The target is an SGNH/GDSL hydrolase family protein from Nocardioides, and the starting design is a 66-residue minibinder. All structures here are models, and every gain or loss described is estimated by computation rather than measured.

Target sequence: MRIVLVGDSHLERLGVKGEQVGVAAGALVVNAARGGALAADLAAQVRSQSITPDDVVVVSVGTNDAAPAAATPREAFRTHLAAVVDLVRARRWVYLAPPGVVPGAPGAQGRTNAAISWYSQTAEQVFVARRGAVVDTRDLLEDLGDDAFEDDGLHLTERAYDVLLPPLVTASS

Starting design: LDEATLRRYFRRLFADVRADNGIPADAPLTPGQLGLLLDFFRSVGVDLDDPEARAHFDRYAEEAAR

Structure prediction before any mutation:
């Protein structure tokens, strides 16, 4: 069994902690996520990994689609996600919901949390409709507040990832 | 979508709109801010011209305003 990570920097930056998820879940972890990825980029990432029905696929996107510079039309966002989950037959789909941003921080680059929630709730519907699991990152990180984020107010700290690992292992097992 | 999921989505979106705009938890949202929430529910296929669906939206908006 493999756990295949696709999406943006929130999964790319999991880094060596991905091996910890793999050990705990009894799986090999392959990380195809790349910083800046949009929902439109997921199909290429998924195709590159030769997904089989023995693979769990973990997805994190929406943060970059919500950025004013991208402003992905929401129906296009839904369509890209639906296409990806129909592209291959995975053992399980797991959506790692975007963590949000610190409003007004330099790395937020004009994103709002309402916009991020709008995209992530759309994504949740796509994955839940295919019996996927959702890791509710915003809820899990609530007690850390702004301390979940690096100084840029966008990327997660090591401590935030430590909070997310057990739920991610559970969802991926 | 079941009712518990819709309530969770409503609550998070209302809270995010407040925080994004520096609005105290007990202050009402503006019509523009409520418009963003209406657009979300239309995008997921809720027919807000249906009086029953609109009543669900209004109830959840009132709950979130508390």
């Amino acid at each position: 069994m493999r756990i295949v990570l696709v999406g943006d920097s929130h999964l790319e930056r999991l880094g060596v902690k991905g091996e910890q998820v793999g050990v705990a879940a009894g799986a090999l972890v392959v990380n195809a996520a790349r910083g800046g990825a949009l929902a439109a980029d997921l199909a290429a990432q998924v195709r590159s990994q030769s997904i089989t029905p023995d693979d769990v696929v973990v997805v994190s996107v929406g943060t970059n689609d919500a950025a004013p510079a991208a402003a992905t039309p929401r129906e296009a966002f839904r369509t890209h996600l639906a296409a990806v989950v129909d592209l291959v037959r995975a053992r399980r789909w797991v959506y790692l919901a975007p963590p949000g941003v610190v409003p007004g921080a330099p790395g937020a680059q004009g994103r709002t949390n309402a916009a991020i929630s709008w995209y992530s709730q759309t994504a949740e519907q796509v994955f839940v409709a295919r019996r996927g699991a959702v890791v509710d990152t915003r809820d899990l990180l609530e007690d850390l507040g702004d301390d979940a984020f690096e100084d840029d107010g966008l990327h997660l700290t090591e401590r935030a990832y430590d909070v997310l690992l057990p739920p991610l292992v559970t969802a991926s097992s | 979508l079941d009712e518990a999921t819709l309530r969770r989505y409503f609550r998070r979106l209302f809270a995010d709109v407040r925080a994004d705009n520096g609005i105290p938890a007990d202050a009402p949202l503006t019509p523009g801010q409520l418009g963003l929430l209406l657009d979300f529910f239309r995008s997921v296929g809720v027919d807000l011209d249906d009086p029953e669906a609109r009543a669900h939206f209004d109830r959840y908006a009132e709950e979130a305003a508390r």

Residues numbered up to 66 below belong to the binder, and all higher numbers to the target. The binder lays its first helix along the target helix that carries Asn113 through Gln125. Tyr9 and Leu13 pack against it, Asp16 hydrogen-bonds to Ser117, and Asp20 to the backbone of Asn113 and Ala114. Salt bridges join Arg8 to Glu124, Arg12 to Asp136, and Asp16 to Arg138. From the binder's second helix, Asp39 and Phe40 rest on Trp118. Each mutant is made from, and compared with, the best design so far, called the working design.

With Y9H, predicted affinity decreases. Histidine keeps the tyrosine's hydrogen bonds to Gln121 and Glu124, but the smaller ring packs only on Gln121, giving up Glu124 and Gln125. Asp39 also leaves Trp118, so reduced packing may be the cost in this pose.

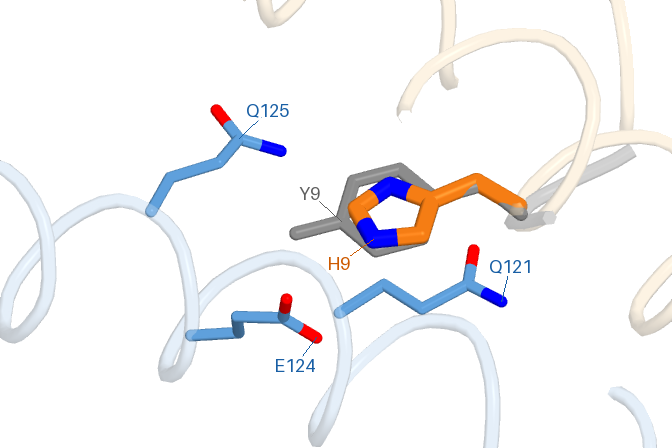
Y9H beside target Gln121, Glu124 and Gln125, with the old side chain gray, the new one orange and target residues blue. Only one of the repeated predictions is pictured each time, with dashes for its possible hydrogen bonds; only those that persist from model to model count as bonds in the text.

R12A+D20E+L36F comes out far behind in the prediction, and the model cannot place it reliably. Alanine cannot form Arg12's salt bridge to Asp136, glutamate lengthens the side chain that meets the target backbone, and phenylalanine adds bulk where Leu36 only grazed Trp118. Any of these could contribute.

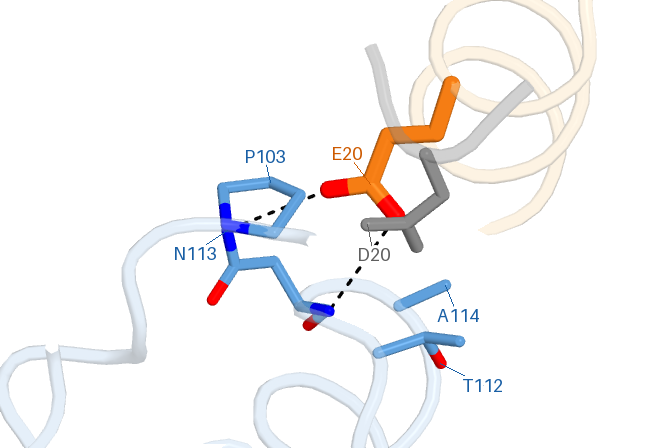
D20E with target Pro103, Thr112, Asn113 and Ala114.

Y9H+L48P is expected to reduce affinity. His9 holds on to Gln121 but loses the tyrosine's contacts with Glu124 and Gln125, including the Glu124 hydrogen bond. Loop position 48 makes no lasting target contact as either leucine or proline.

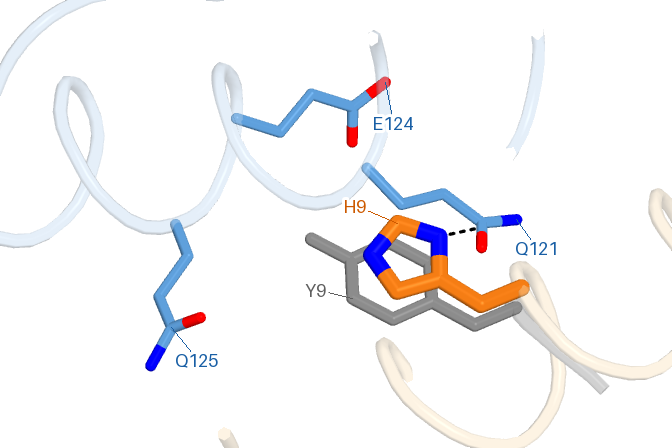
Y9H with target Gln121, Glu124 and Gln125.

Predicted affinity decreases for D16S, whose pose is uncertain. Aspartate serves two partners, hydrogen-bonding to Ser117 and pairing with Arg138. Serine is shorter and neutral, so it probably cannot do both jobs.

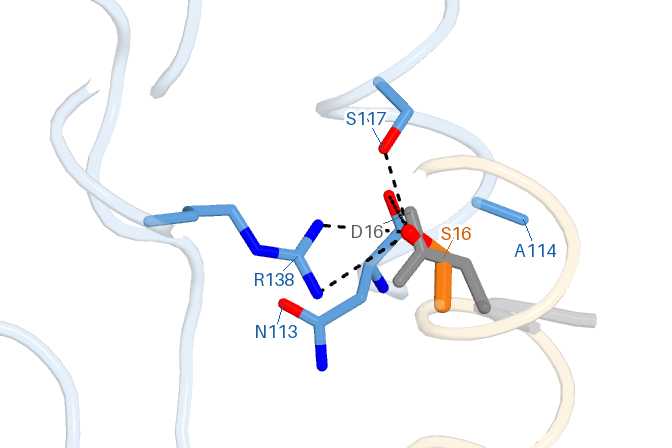
D16S with target Asn113, Ala114, Ser117 and Arg138.

D20N is expected to reduce affinity greatly, and no dependable pose emerges. Asp20 meets the backbone where the target helix begins, and the free NH groups at the start of a helix favor a negative charge. Asparagine has nearly the same shape but is neutral, which suggests that the charge matters.

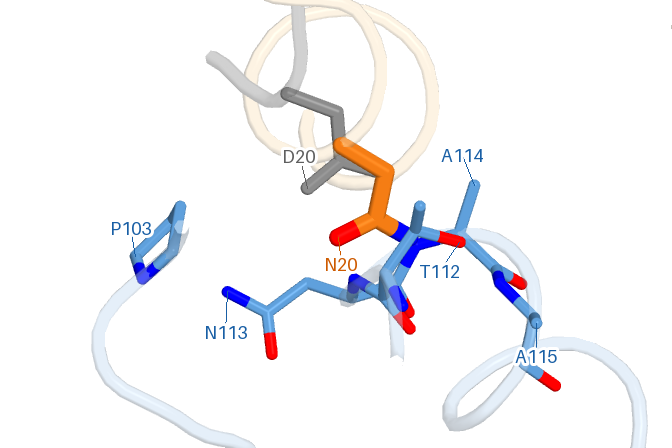
D20N laid onto the earlier design's pose, with target Pro103, Thr112, Asn113, Ala114 and Ala115.

D39E probably comes out behind in the prediction. Asp39 packs on Trp118, whereas glutamate only brushes it. The longer, more flexible side chain may settle less well against the ring.

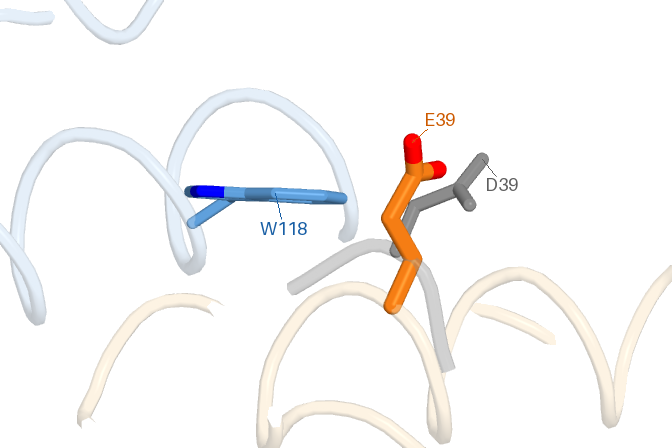
D39E with target Trp118.

For R8Y, predicted affinity decreases sharply and the binder's placement becomes unclear. Arg8 forms a salt bridge with Glu124, and a neutral aromatic ring is presumably a poor substitute beside this acidic part of the target.

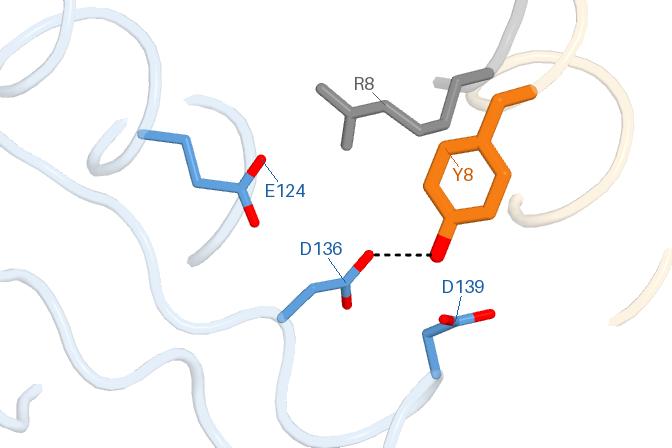
R8Y with target Glu124, Asp136 and Asp139.

L13V falls far behind in the prediction, with no settled pose. Leu13 packs among Ser117, Trp118 and Gln121. Valine is also hydrophobic, but it is shorter and less suited to a helix, and may leave that space unfilled.

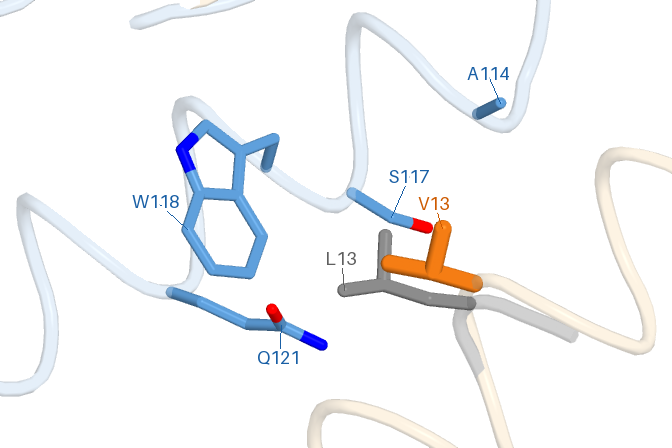
L13V with target Ala114, Ser117, Trp118 and Gln121.

A large decrease in predicted affinity follows L1F+D16E+F40M, which the model cannot dock with confidence. Three contact sites change together: Leu1 on Gln125, Asp16 between Ser117 and Arg138, and Phe40 on Trp118 and Gln121. Glutamate may overreach and methionine lacks a flat ring, but their effects cannot be separated.

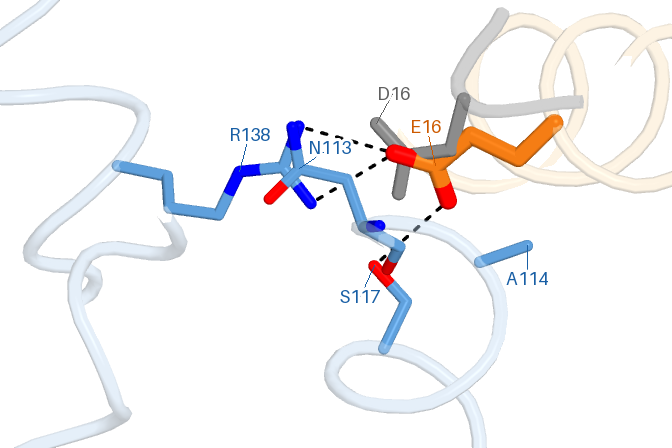
D16E with target Asn113, Ala114, Ser117 and Arg138.

L13F is expected to reduce affinity by a wide margin, and its pose is unreliable. Phenylalanine may crowd the space that leucine fills beside Trp118. Taken with the valine result, this suggests that shape matters here as well as hydrophobicity.

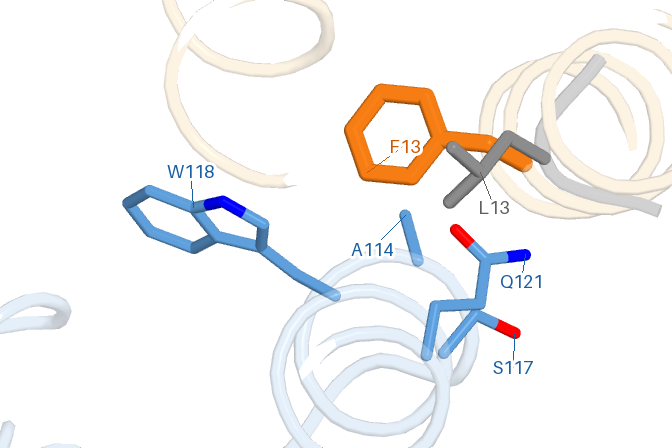
L13F with target Ala114, Ser117, Trp118 and Gln121.

With R12Y, predicted affinity decreases steeply and no clear binding mode remains. Arg12 lies near the like-charged Arg138, which might seem a liability, but it also packs on that residue and pairs with Asp136. Losing the salt bridge likely outweighs any relief from repulsion.

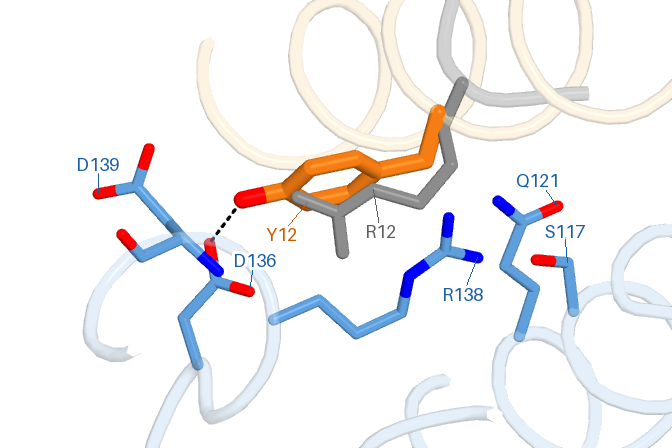
R12Y with target Ser117, Gln121, Asp136, Arg138 and Asp139.

D16T+V17M comes out far behind in the prediction and lacks a trustworthy pose. Threonine, like serine, has no charge to offer Arg138. Methionine also enlarges a side chain that only skimmed Ala114, so both replacements may contribute.

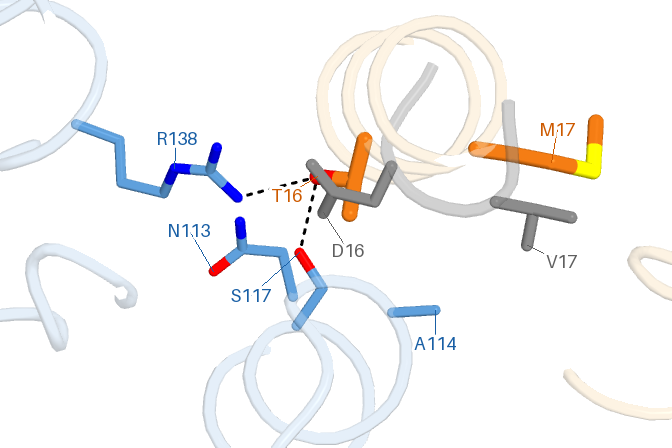
D16T+V17M with target Asn113, Ala114, Ser117 and Arg138.

Predicted affinity decreases greatly with D20K+F40V, and the complex is poorly defined. Lysine brings a positive charge to backbone groups that suit an acid, while valine removes the ring that lay on Trp118 and Gln121. Either could be responsible.

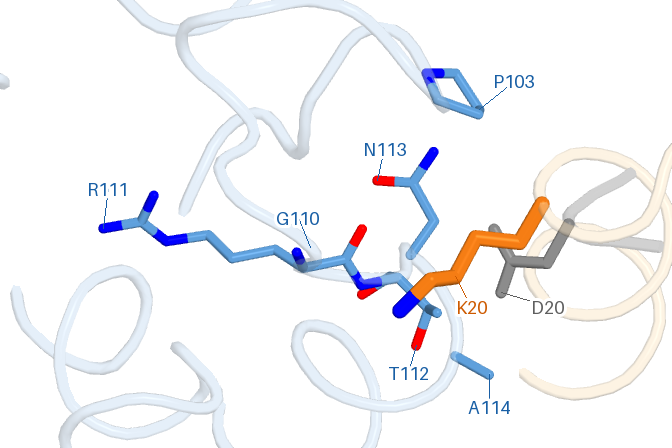
D20K laid onto the earlier design's pose, with target Pro103, Gly110, Arg111, Thr112, Asn113 and Ala114.

Y9H+L29V+L48P comes out far ahead in the prediction and becomes the working design. The pose shifts: Phe40 gains packing on Ala114 and Ala115, and Phe41 reaches Trp118. Leu13 leaves Ser117 and Gln121, and Asp20 loses its hydrogen bond to Asn113. His9 packs on Gln121 and Glu124 and hydrogen-bonds to the latter, but lacks the tyrosine's Gln125 contact and backbone hydrogen bond to Gln121.

Neither loop position, 29 or 48, touches the target steadily. Yet Y9H+L48P fell behind, so L29V makes the difference in this combination, perhaps by altering how the binder's helices sit. Its effect alone is unknown.

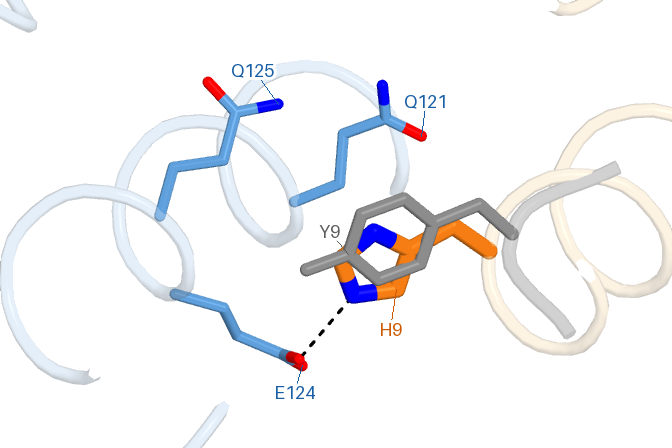
Y9H with target Gln121, Glu124 and Gln125.

D16E+F40Y is expected to reduce affinity substantially, and the model finds no convincing placement. Glutamate keeps the charge for Arg138 but changes the reach, and tyrosine adds a polar hydroxyl to a ring now packed on Ala114, Ala115 and Trp118. Both sites may be too snug for an addition.

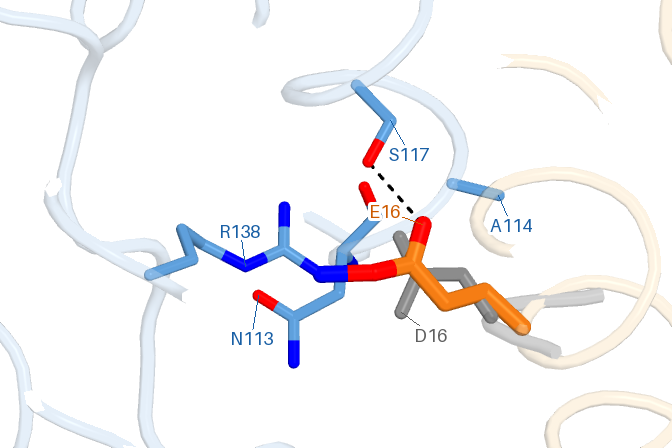
D16E with target Asn113, Ala114, Ser117 and Arg138.

With F10Y+F57L, predicted affinity increases, and both replacements join the working design. Position 10 in the first helix and position 57 in the third have no persistent target contact before or after, so the contacts do not explain the gain.

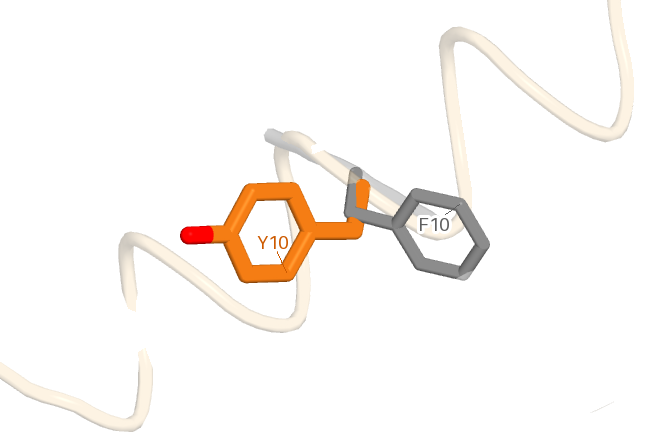
F10Y, with no target residue close enough to be drawn.

A19R+D50S+H56N comes out behind in the prediction. Much of it looks attractive: Arg19 adds packing on Pro103 and a salt bridge to Asp146, and Ser50 removes a negative charge near Glu75. Asp20 also regains its hydrogen bond to Asn113, and Val44 meets Trp118. However, Asn56 lacks the histidine's hydrogen bond to Gln121, and Glu52 loses its links to Arg78 and Gln125. These losses along the third helix may outweigh the gains.

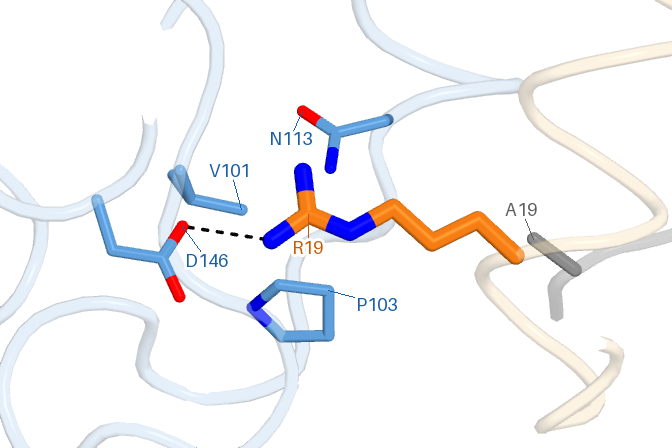
A19R with target Val101, Pro103, Asn113 and Asp146.

For T5A+L13S+V46Y, predicted affinity decreases sharply, leaving the pose in doubt. Thr5 hardly reached Glu124, but Leu13 packed on Ala114 and Trp118, and Val46 on Trp118. A small polar serine and a bulky tyrosine could each disturb the fit around that ring.

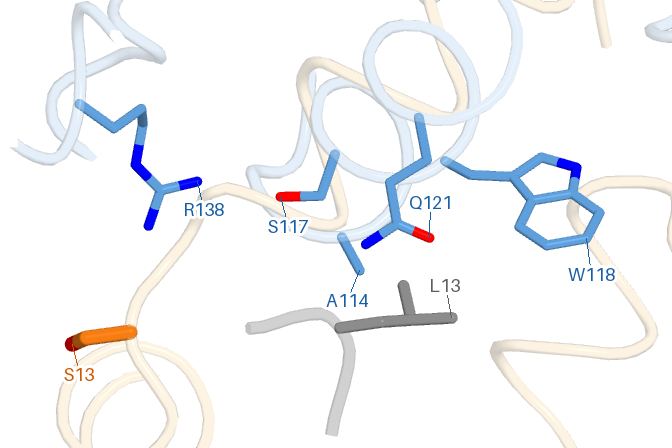
L13S laid onto the earlier design's pose, with target Ala114, Ser117, Trp118, Gln121 and Arg138.

L38R is expected to enhance affinity and is carried into the working design. Neither leucine nor arginine at this second-helix position stays in contact with the target, though Val44 gains packing on Trp118. The benefit seems indirect, and that contact may not be the whole reason, since it also appeared with A19R+D50S+H56N.

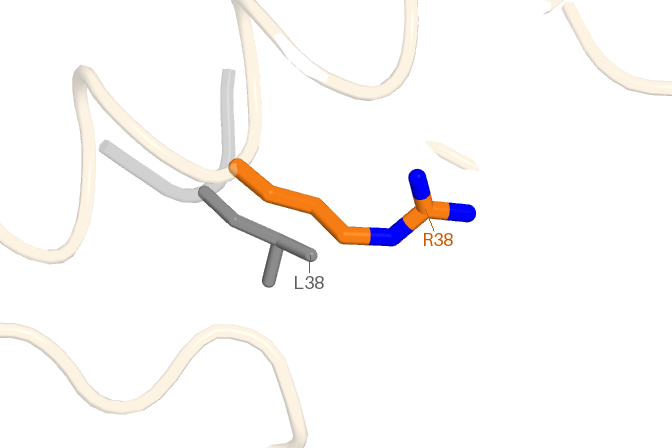
L38R, with no target residue close enough to be drawn.

The best design overall therefore carries Y9H+F10Y+L29V+L38R+L48P+F57L. It comes out far ahead of the start in the prediction, with a confidently modelled interface.

Final design: LDEATLRRHYRRLFADVRADNGIPADAPVTPGQLGLLRDFFRSVGVDPDDPEARAHLDRYAEEAAR

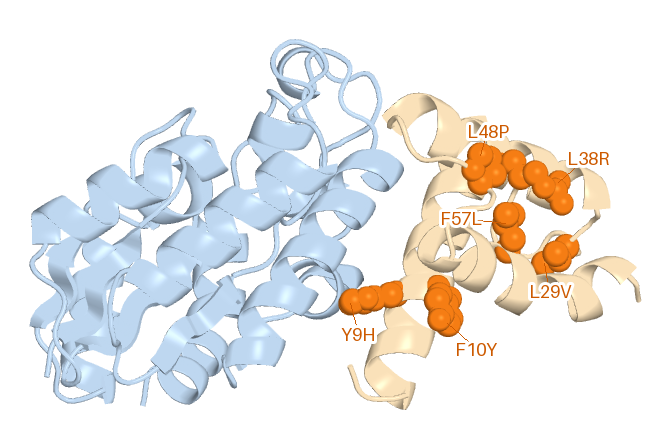
The whole final complex, with the target pale blue, the binder pale orange and side chains that differ from the start as orange spheres.

For this target, the predictions favor a hydrophobic cluster around Trp118, supplied by the binder's Leu13, Phe40, Phe41, Val44 and Val46, with leucine preferred at 13 over both smaller and larger side chains. They also favor closely matched polar partners: Arg8 for Glu124 and Asp136, Arg12 for Asp136, Asp16 for Ser117 and Arg138, and Asp20 for the backbone at the start of the target helix. In the final model, Glu52 pairs with Arg74 and Arg78, and His9 hydrogen-bonds to Gln121 and Glu124, although histidine comes out ahead only in designs that also carry Val29 and Pro48.

The predictions argue against removing the charges at 8, 12, 16 and 20, resizing Leu13, or trading third-helix contacts for a new salt bridge elsewhere. With those anchors kept, they favor exploring positions away from the interface, where five of the six retained replacements lie.